# Designing an antibody Fv against a putative pre-16S rRNA nuclease

The target is the putative pre-16S rRNA nuclease from Pseudomonas aeruginosa.

Target sequence: MASDKPLRLLLGFDYGTRQIGVAVGQAVTGQARELCVLKAQNGVPDWNRVEALIKEWQPDAIVVGLPLNMDGSPSEMSERAEKFGRRLNGRFNLPVFTHDERLTTYAAKGERLAQGQRDGYRERPVDALAAALLLEGWLAEHPD

Starting Fv, numbered sequentially along each chain: VH: QVQLQESGPGLVKPSETLSLTCTVSGFSLSSSVMHWVRQAPGKGLEWLGVINSGGGTEYNTPFTSRLTISVDTSKNQFSLKLSSVTAADTAVYYCAREESSALGHWGQGTLVTVSS VL: EIVLTQSPDFQSVTPKEKVTITCRASQSVFWDLHWYQQKPDQSPKLLIKHASYLASGIPSRFSGSGSGTDFTLTINSLEAEDAATYYCQQGLRLPWTFGQGTKLEIK

This is the structural model for those sequences.
Amino acid sequence: MASDKPLRLLLGFDYGTRQIGVAVGQAVTGQARELCVLKAQNGVPDWNRVEALIKEWQPDAIVVGLPLNMDGSPSEMSERAEKFGRRLNGRFNLPVFTHDERLTTYAAKGERLAQGQRDGYRERPVDALAAALLLEGWLAEHPD
Amino acid sequence: QVQLQESGPGLVKPSETLSLTCTVSGFSLSSSVMHWVRQAPGKGLEWLGVINSGGGTEYNTPFTSRLTISVDTSKNQFSLKLSSVTAADTAVYYCAREESSALGHWGQGTLVTVSS
Amino acid sequence: EIVLTQSPDFQSVTPKEKVTITCRASQSVFWDLHWYQQKPDQSPKLLIKHASYLASGIPSRFSGSGSGTDFTLTINSLEAEDAATYYCQQGLRLPWTFGQGTKLEIK
Repeated sequence: MASDKPLRLLLGFDYGTRQIGVAVGQAVTGQARELCVLKAQNGVPDWNRVEALIKEWQPDAIVVGLPLNMDGSPSEMSERAEKFGRRLNGRFNLPVFTHDERLTTYAAKGERLAQGQRDGYRERPVDALAAALLLEGWLAEHPD
Repeated sequence: QVQLQESGPGLVKPSETLSLTCTVSGFSLSSSVMHWVRQAPGKGLEWLGVINSGGGTEYNTPFTSRLTISVDTSKNQFSLKLSSVTAADTAVYYCAREESSALGHWGQGTLVTVSS
Repeated sequence: EIVLTQSPDFQSVTPKEKVTITCRASQSVFWDLHWYQQKPDQSPKLLIKHASYLASGIPSRFSGSGSGTDFTLTINSLEAEDAATYYCQQGLRLPWTFGQGTKLEIK
């Protein structure tokens, strides 16, 4: 029941109160890439821009990163991220999953950032890197 | 070293099923995303589909009703079946391994001719 | 489906000259655009990944640039062994698609 719809394309969100990173990923390849950064006011984005991303990409599901404390307990920010996930579900009627952000390695983050700079792609939204990494982490743990 | 080799019958009759196998070595299929691509004689490259280590697949739209890609990690093999073939399916068929949305390693290709 | 259009379809070139091949995507593929070289009777070989990153073992005379919808493959000093057909490929959205190819021949 929870997975009646095949999950082929997903959006990932790295929630923050001032900005929210967005990435897109494909389940069969397990690859994700940075899309954009949304500005937020006290954790509230421009919901019209979120809707535009949903219409553009037609995702089957959403993944939201959870910035838990190092001992795995909820933090204030992780509770806000879960609330943001519930708002996404309520507004767009899409499944929303969470992913523990403690699983992202600094080595992988550094290498992905360096690759973007070597590629000379100046419009790459490097501030959305965390969203791409969390989405790839989720896809690796949930192969089709 | 990474190697991919396509194998299968070189001649298939119209309306029958084209069946190919890609045998790999030098890497593990259990951690790989694999693709099939074909090239009609004198023409460009056409992406057919992809399979991951868990058996999840995606196919190019024209082939969704005719194409099956499968994997057997214990044999280091993955395969392609294309049913109801016609002369338009005559092509060199390549298997390839994905590297971050690109195709980094390719087999040598095998020509399949569809003829009576 | 994202359509990739290469230009030119064919080019006859003199050794040591600079060669430029373009690929235009029907919609943005960001930097998920890759280039392949295919010599006669051989399988394709990855040349450039992610618009501008040279694949392992590829000579430095090859370079790539661009982002979004417009991409360029450059061969700065053409060598005879570079006579081949070149393809671009986008990896942003399934189904993956290739350009129609650009054939280079030596004069």

Nothing here is measured experimentally; all structures and binding effects are computational predictions.

## Round 1: VL D32Q

VL D32, in CDR-L1, forms a salt bridge with target R33. Checked in silico, D32Q looks like a downgrade, so the starting design remains the baseline. The variant has no reliably predicted pose. Glutamine is polar but neutral, which suggests that the negative charge facing the arginine matters.

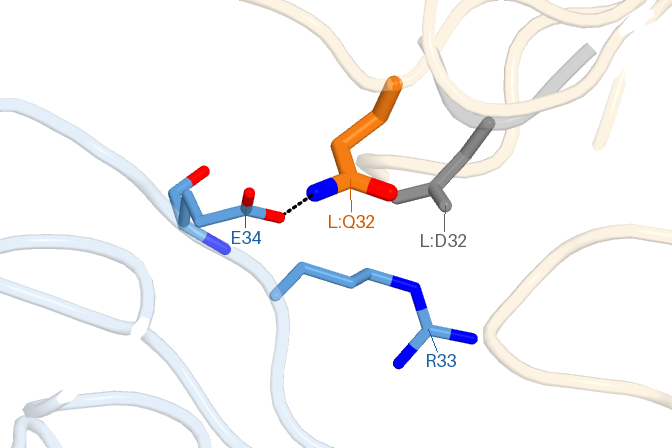
VL D32Q near target R33 and E34, with the old side chain gray, the new one orange and target residues blue. In every panel, a dashed line is a polar contact in that particular model; the discussion ignores those that don't recur across predictions.

## Round 2: VH N52L

VH N52, in CDR-H2, hydrogen bonds to the backbone of target V28. With N52L, predicted affinity falls below the baseline, and asparagine stays. The variant's placement on the target is uncertain. Leucine is similar in size, but its side chain cannot hydrogen bond, a likely cause of the drop.

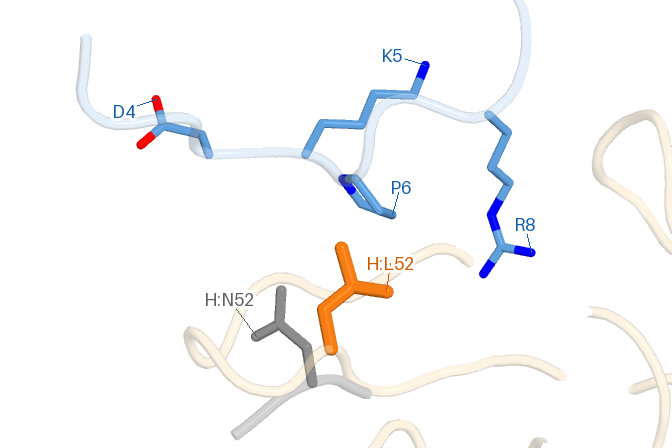
VH N52L, with the old binder overlaid on the new pose, near target D4, K5, P6 and R8.

## Round 3: VL G91S

VL G91, in CDR-L3, has no consistent contact with the target. The G91S variant gains predicted affinity and becomes the baseline. Serine makes no lasting contact either, so the contacts don't explain the gain. One possibility is that replacing flexible glycine steadies the loop.

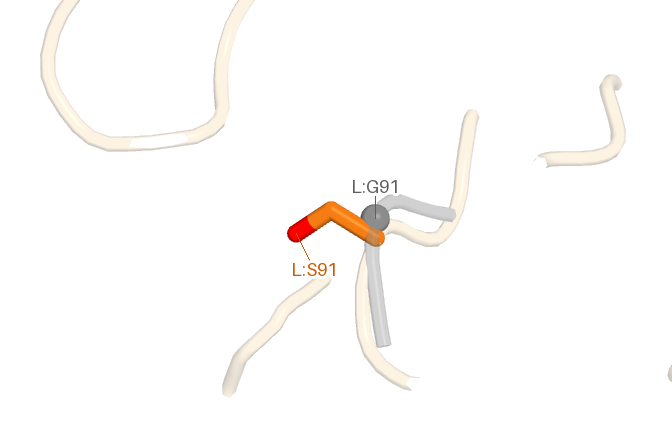
VL G91S, with no target residue close enough to draw.

## Round 4: VL W31Y

In the current baseline, VL W31 in CDR-L1 rests against target E123, R124 and P125. Benchmarked against it, W31Y ranks higher for predicted binding and is carried forward.

Tyrosine hydrogen bonds to target E34 and lies against target Q115, while neighboring VL F30 picks up contact with target R33. A smaller, more polar side chain may suit this charged patch better than tryptophan does.

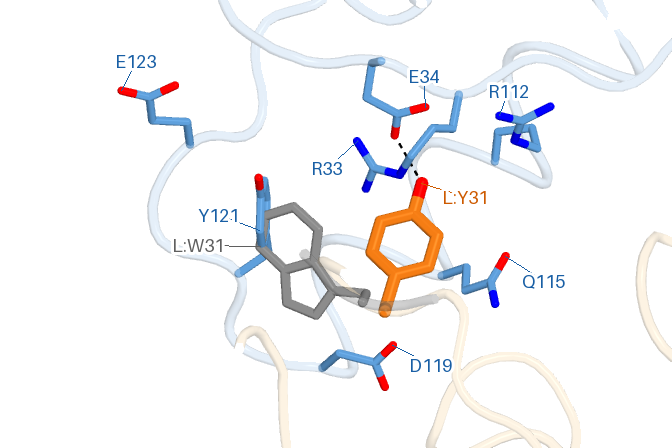
VL W31Y among target residues including R33, E34, Q115 and E123.

## Round 5: VH G56S

VH G56, in CDR-H2, only grazes target V28. In silico, G56S looks like a wash, and the baseline keeps glycine. Serine hydrogen bonds to the backbone of target D144, the pose shifts, and VL Y31 reaches target D119 and G120. The serine's partner is the target's last residue, and a bond to a potentially mobile chain end may be worth little.

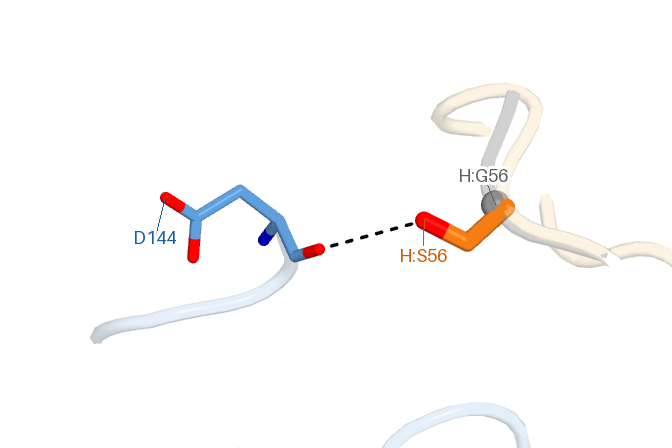
VH G56S beside target D144.

## Round 6: VH E98Q

VH E98, in CDR-H3, sits against target T29. With E98Q, predicted affinity improves greatly, making this the new baseline.

Glutamine keeps that contact and adds a hydrogen bond to the backbone of target T29. Elsewhere, VL W96 and the backbone of VL S91 now hydrogen bond to target Q26, and the tryptophan also meets target T29. The likely lesson is chemistry over shape: an amide can donate a hydrogen bond where a carboxylate cannot, and it avoids the cost of pulling a charge away from water.

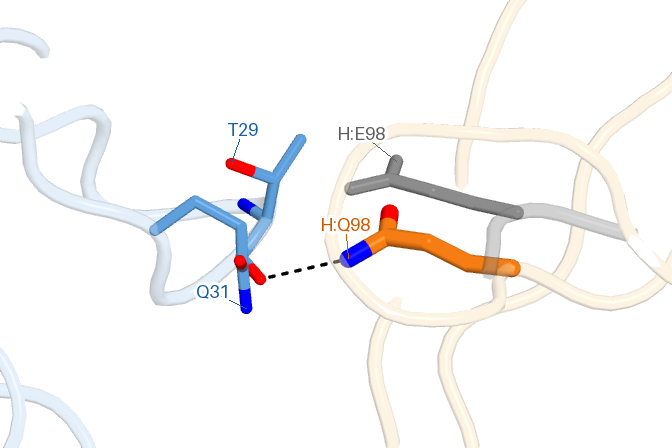
VH E98Q with target T29 and Q31.

## Round 7: VH N52I

VH N52 now hydrogen bonds to the backbones of target V28 and P143, and also leans on that valine. The N52I variant loses a great deal of predicted affinity and is dropped.

Isoleucine touches the same residues without bonding to them. The hydrogen bonds from VL S91 and W96 to target Q26 also vanish, and new contacts from VH S100 to target Q31 and K109 don't compensate. The asparagine's amide probably helps hold the wider interface in register.

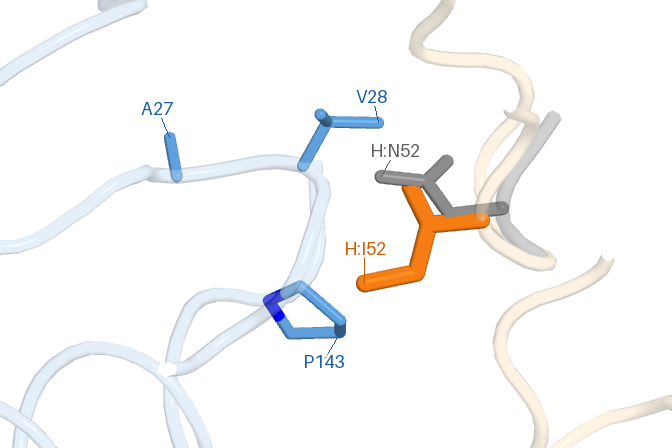
VH N52I with target A27, V28 and P143.

## Round 8: VL L94S

VL L94, in CDR-L3, lies against target Q26. Compared with the baseline, L94S ranks about equally for predicted binding and is not kept. Serine hardly reaches the glutamine, and VH E58 loses its packing against target R8 and V28. New contacts may offset this, including VH V50 with target T29 and a hydrogen bond from the VH T57 backbone to target R8.

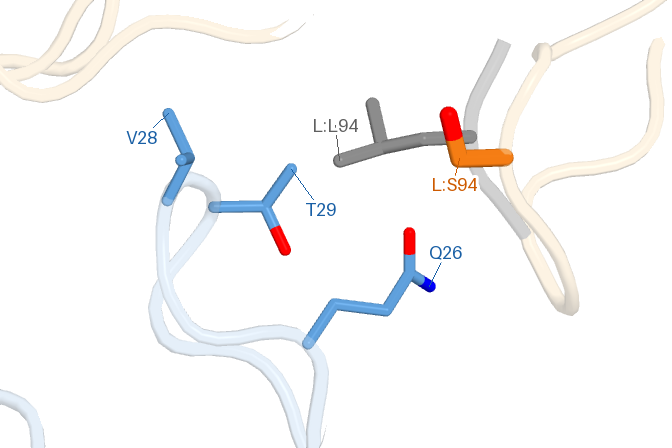
VL L94S with target Q26, V28 and T29.

## Round 9: VL Y31H

At this stage, VL Y31 rests on target D119. Checked computationally, Y31H makes little difference, so tyrosine remains. Histidine only brushes target R33, D119 and E123, while VH S101 meets target Q31 and VL Y53 hydrogen bonds to target Q115. Either polar ring seems acceptable here.

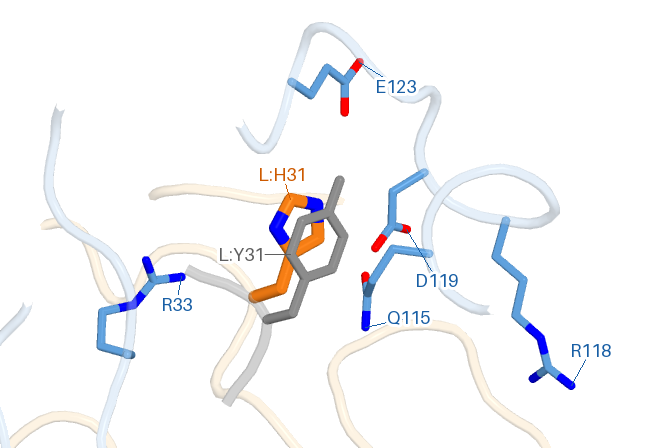
VL Y31H among target R33, Q115, R118, D119 and E123.

## Round 10: VH N52L

N52L returns on the current baseline, where VH N52 bonds to the backbones of target V28 and P143. Predicted affinity is sharply diminished, and the mutation is discarded. Again, no trustworthy pose emerges. Leucine and isoleucine branch differently yet both fare poorly, pointing to the missing amide as the shared problem.

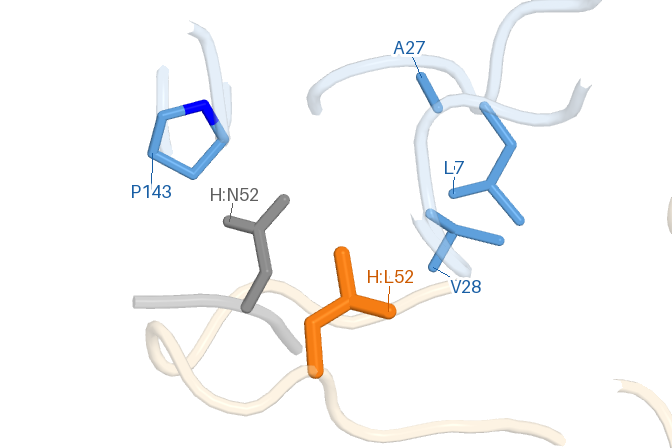
VH N52L with target L7, A27, V28 and P143.

## Round 11: VL W96Y

VL W96, in CDR-L3, hydrogen bonds to target Q26 and sits against target T29. The W96Y variant roughly keeps its predicted affinity, leaving the baseline unchanged. Tyrosine only skims those residues. Contacts gained elsewhere may compensate, including VL Y31 with target Y121 and VL S52 with target D119.

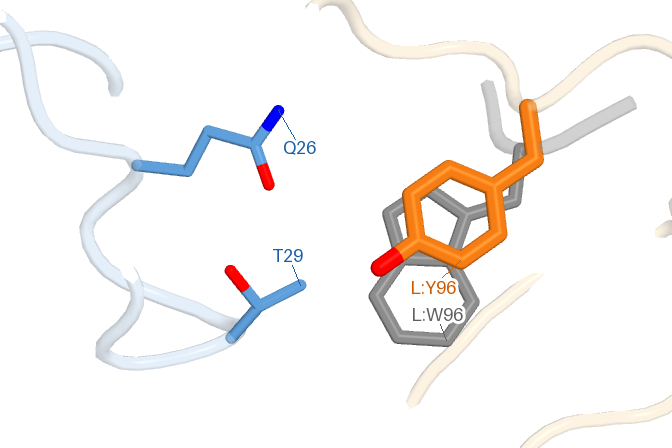
VL W96Y with target Q26 and T29.

## Round 12: VH E58T

VH E58, in CDR-H2, lies along target R8 and V28. Set against the baseline, E58T ranks about level for predicted binding and is not adopted. The shorter, neutral threonine scarcely reaches either residue, while other contacts appear, including a hydrogen bond from VH S100 to target Q115. Glutamate's length and charge both seem dispensable.

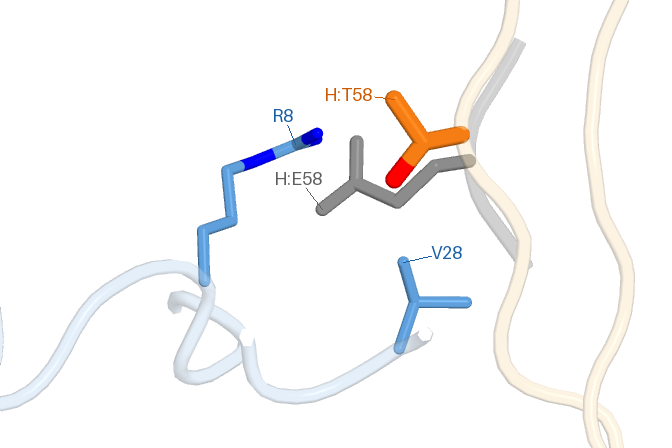
VH E58T with target R8 and V28.

## Round 13: VL W96L

This mutation removes the aromatic ring with which VL W96 meets target Q26 and T29. In silico, W96L looks like an even trade, and tryptophan stays. Leucine has no persistent target contact, though VL Y31 and H50 engage target Y121, and VL D32 settles against target R33. Together with round 11, this suggests that the tryptophan's contacts are replaceable.

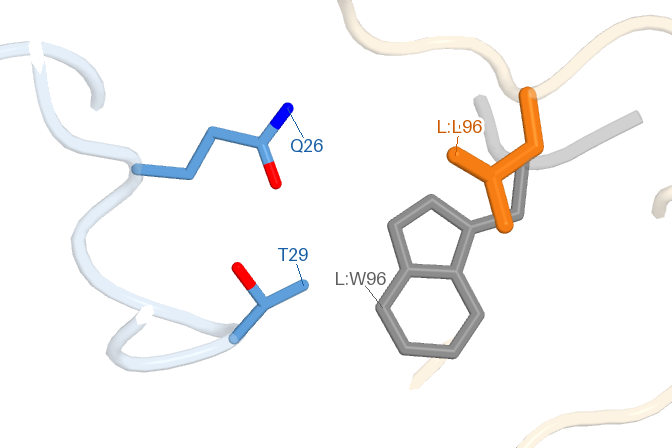
VL W96L with target Q26 and T29.

## Round 14: VL L92A

VL L92, in CDR-L3, nestles against target R33 and W57, and its backbone hydrogen bonds to target Q26. With L92A, predicted affinity is about retained, and the baseline stands. Alanine gives up the packing but keeps the backbone bond, which needs no particular side chain. VL F30 gains contact with target W57, perhaps covering for the leucine.

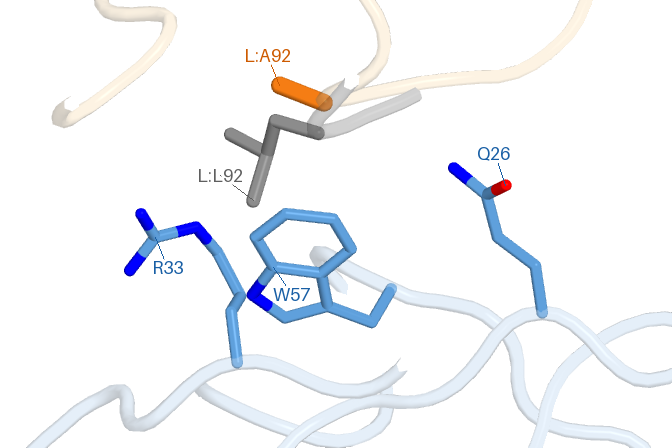
VL L92A with target Q26, R33 and W57.

## Round 15: VL F30D

VL F30, in CDR-L1, presses against target R33 and L35. The F30D variant loses predicted affinity and is set aside.

Aspartate forms a salt bridge with target R33 but no longer touches target L35. Despite some new contacts elsewhere, VH V33 also loses target T29. The added charge pair apparently cannot replace the ring's hydrophobic packing.

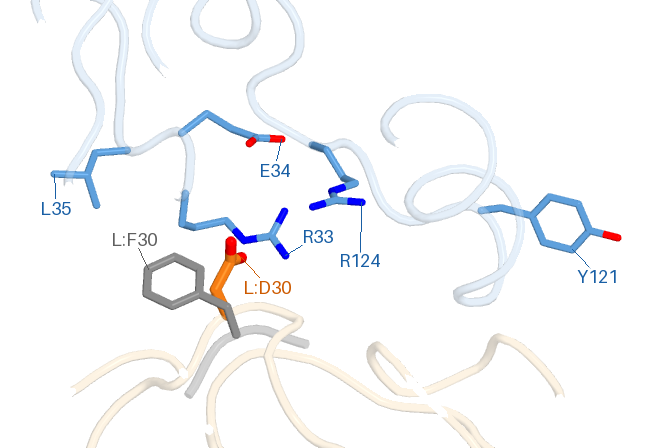
VL F30D among target R33, E34, L35, Y121 and R124.

## Round 16: VL Y31D

VL Y31 still rests on target D119. Benchmarked against the baseline, Y31D ranks slightly higher for predicted binding and is carried forward.

Aspartate forms salt bridges with target R33 and R124, so its charge plausibly complements these arginines. The gain may be small because charged groups must give up favorable interactions with water in order to pair.

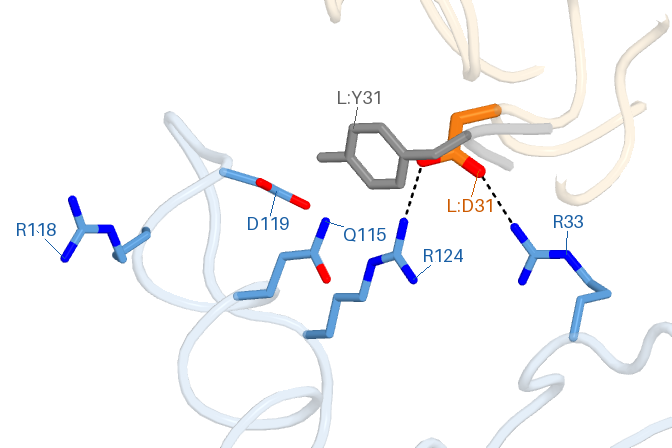
VL Y31D among target R33, Q115, R118, D119 and R124.

## Round 17: VL D31N

VL D31 pairs with target R33 and R124, and asparagine offers nearly the same shape without the charge. Checked in silico, D31N looks like a wash, so aspartate stays. A hydrogen bond to target R33 replaces the salt bridges. Being small and polar may therefore matter more here than being charged.

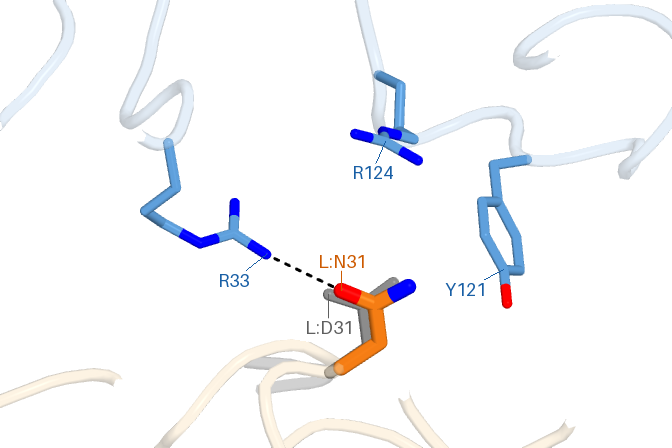
VL D31N with target R33, Y121 and R124.

## Round 18: VL L94S

L94S is tried on the updated baseline, where VL L94 still lies against target Q26. Predicted affinity is essentially unchanged, and leucine remains. Serine again makes only glancing contact, and VH E58 loses target R8 and V28, salt bridge included. New hydrogen bonds from the VH S100 backbone to target Q31 and from VL Y53 to target Q115 may balance the losses.

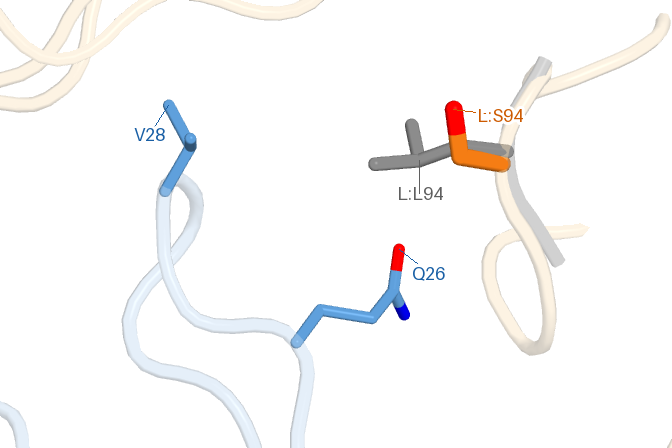
VL L94S with target Q26 and V28.

## Round 19: VL S91A

VL S91 hydrogen bonds to target Q26 through its backbone. The S91A variant keeps about the same predicted affinity and is not adopted. Alanine preserves that bond, although VL D31 loses its salt bridge to target R124. The hydroxyl appears unnecessary, consistent with the idea that round 3's gain comes from replacing glycine.

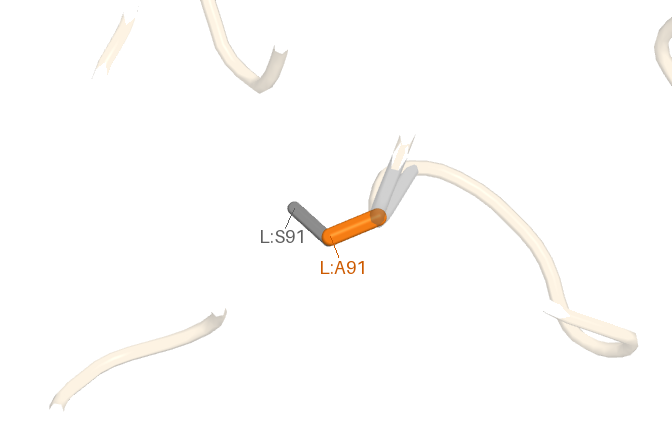
VL S91A, with no target residue near enough to show.

## The final design

The best design overall is the round 16 variant, which ranks far above the start for predicted binding. It carries VH E98Q, VL G91S and VL W31D, the last reached by way of tyrosine. Its interface is predicted with confidence.

Final Fv: VH: QVQLQESGPGLVKPSETLSLTCTVSGFSLSSSVMHWVRQAPGKGLEWLGVINSGGGTEYNTPFTSRLTISVDTSKNQFSLKLSSVTAADTAVYYCARQESSALGHWGQGTLVTVSS VL: EIVLTQSPDFQSVTPKEKVTITCRASQSVFDDLHWYQQKPDQSPKLLIKHASYLASGIPSRFSGSGSGTDFTLTINSLEAEDAATYYCQQSLRLPWTFGQGTKLEIK

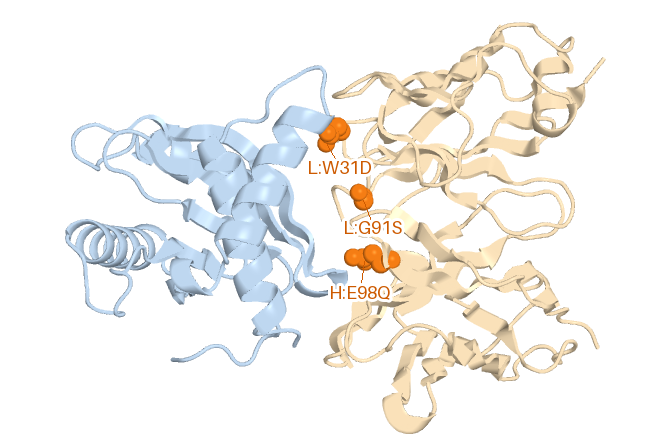
The whole final complex, with the target pale blue, the binder pale orange and side chains that differ from the start as orange spheres.

## What this target wants from a binder

Above all, the predictions favor neutral amides that hydrogen bond to the target's backbone: VH N52 for target V28 and P143, and VH Q98 for target T29.

Around target R33, they favor a distinct chemistry at each of three neighboring positions. VL 30 does better with a hydrophobic ring reaching target L35, VL 31 with a small polar side chain such as aspartate or asparagine, and VL 32 with a negatively charged aspartate.

In CDR-L3, serine or alanine suits VL 91, whose backbone joins that of VL 92 in bonding to target Q26. VL 92, 94 and 96, like VH 58, each tolerate the smaller side chains tried, though these mutations are untested in combination.

The predictions argue against leucine or isoleucine at VH 52, glutamate at VH 98, aspartate at VL 30, tryptophan at VL 31, glutamine at VL 32 and glycine at VL 91.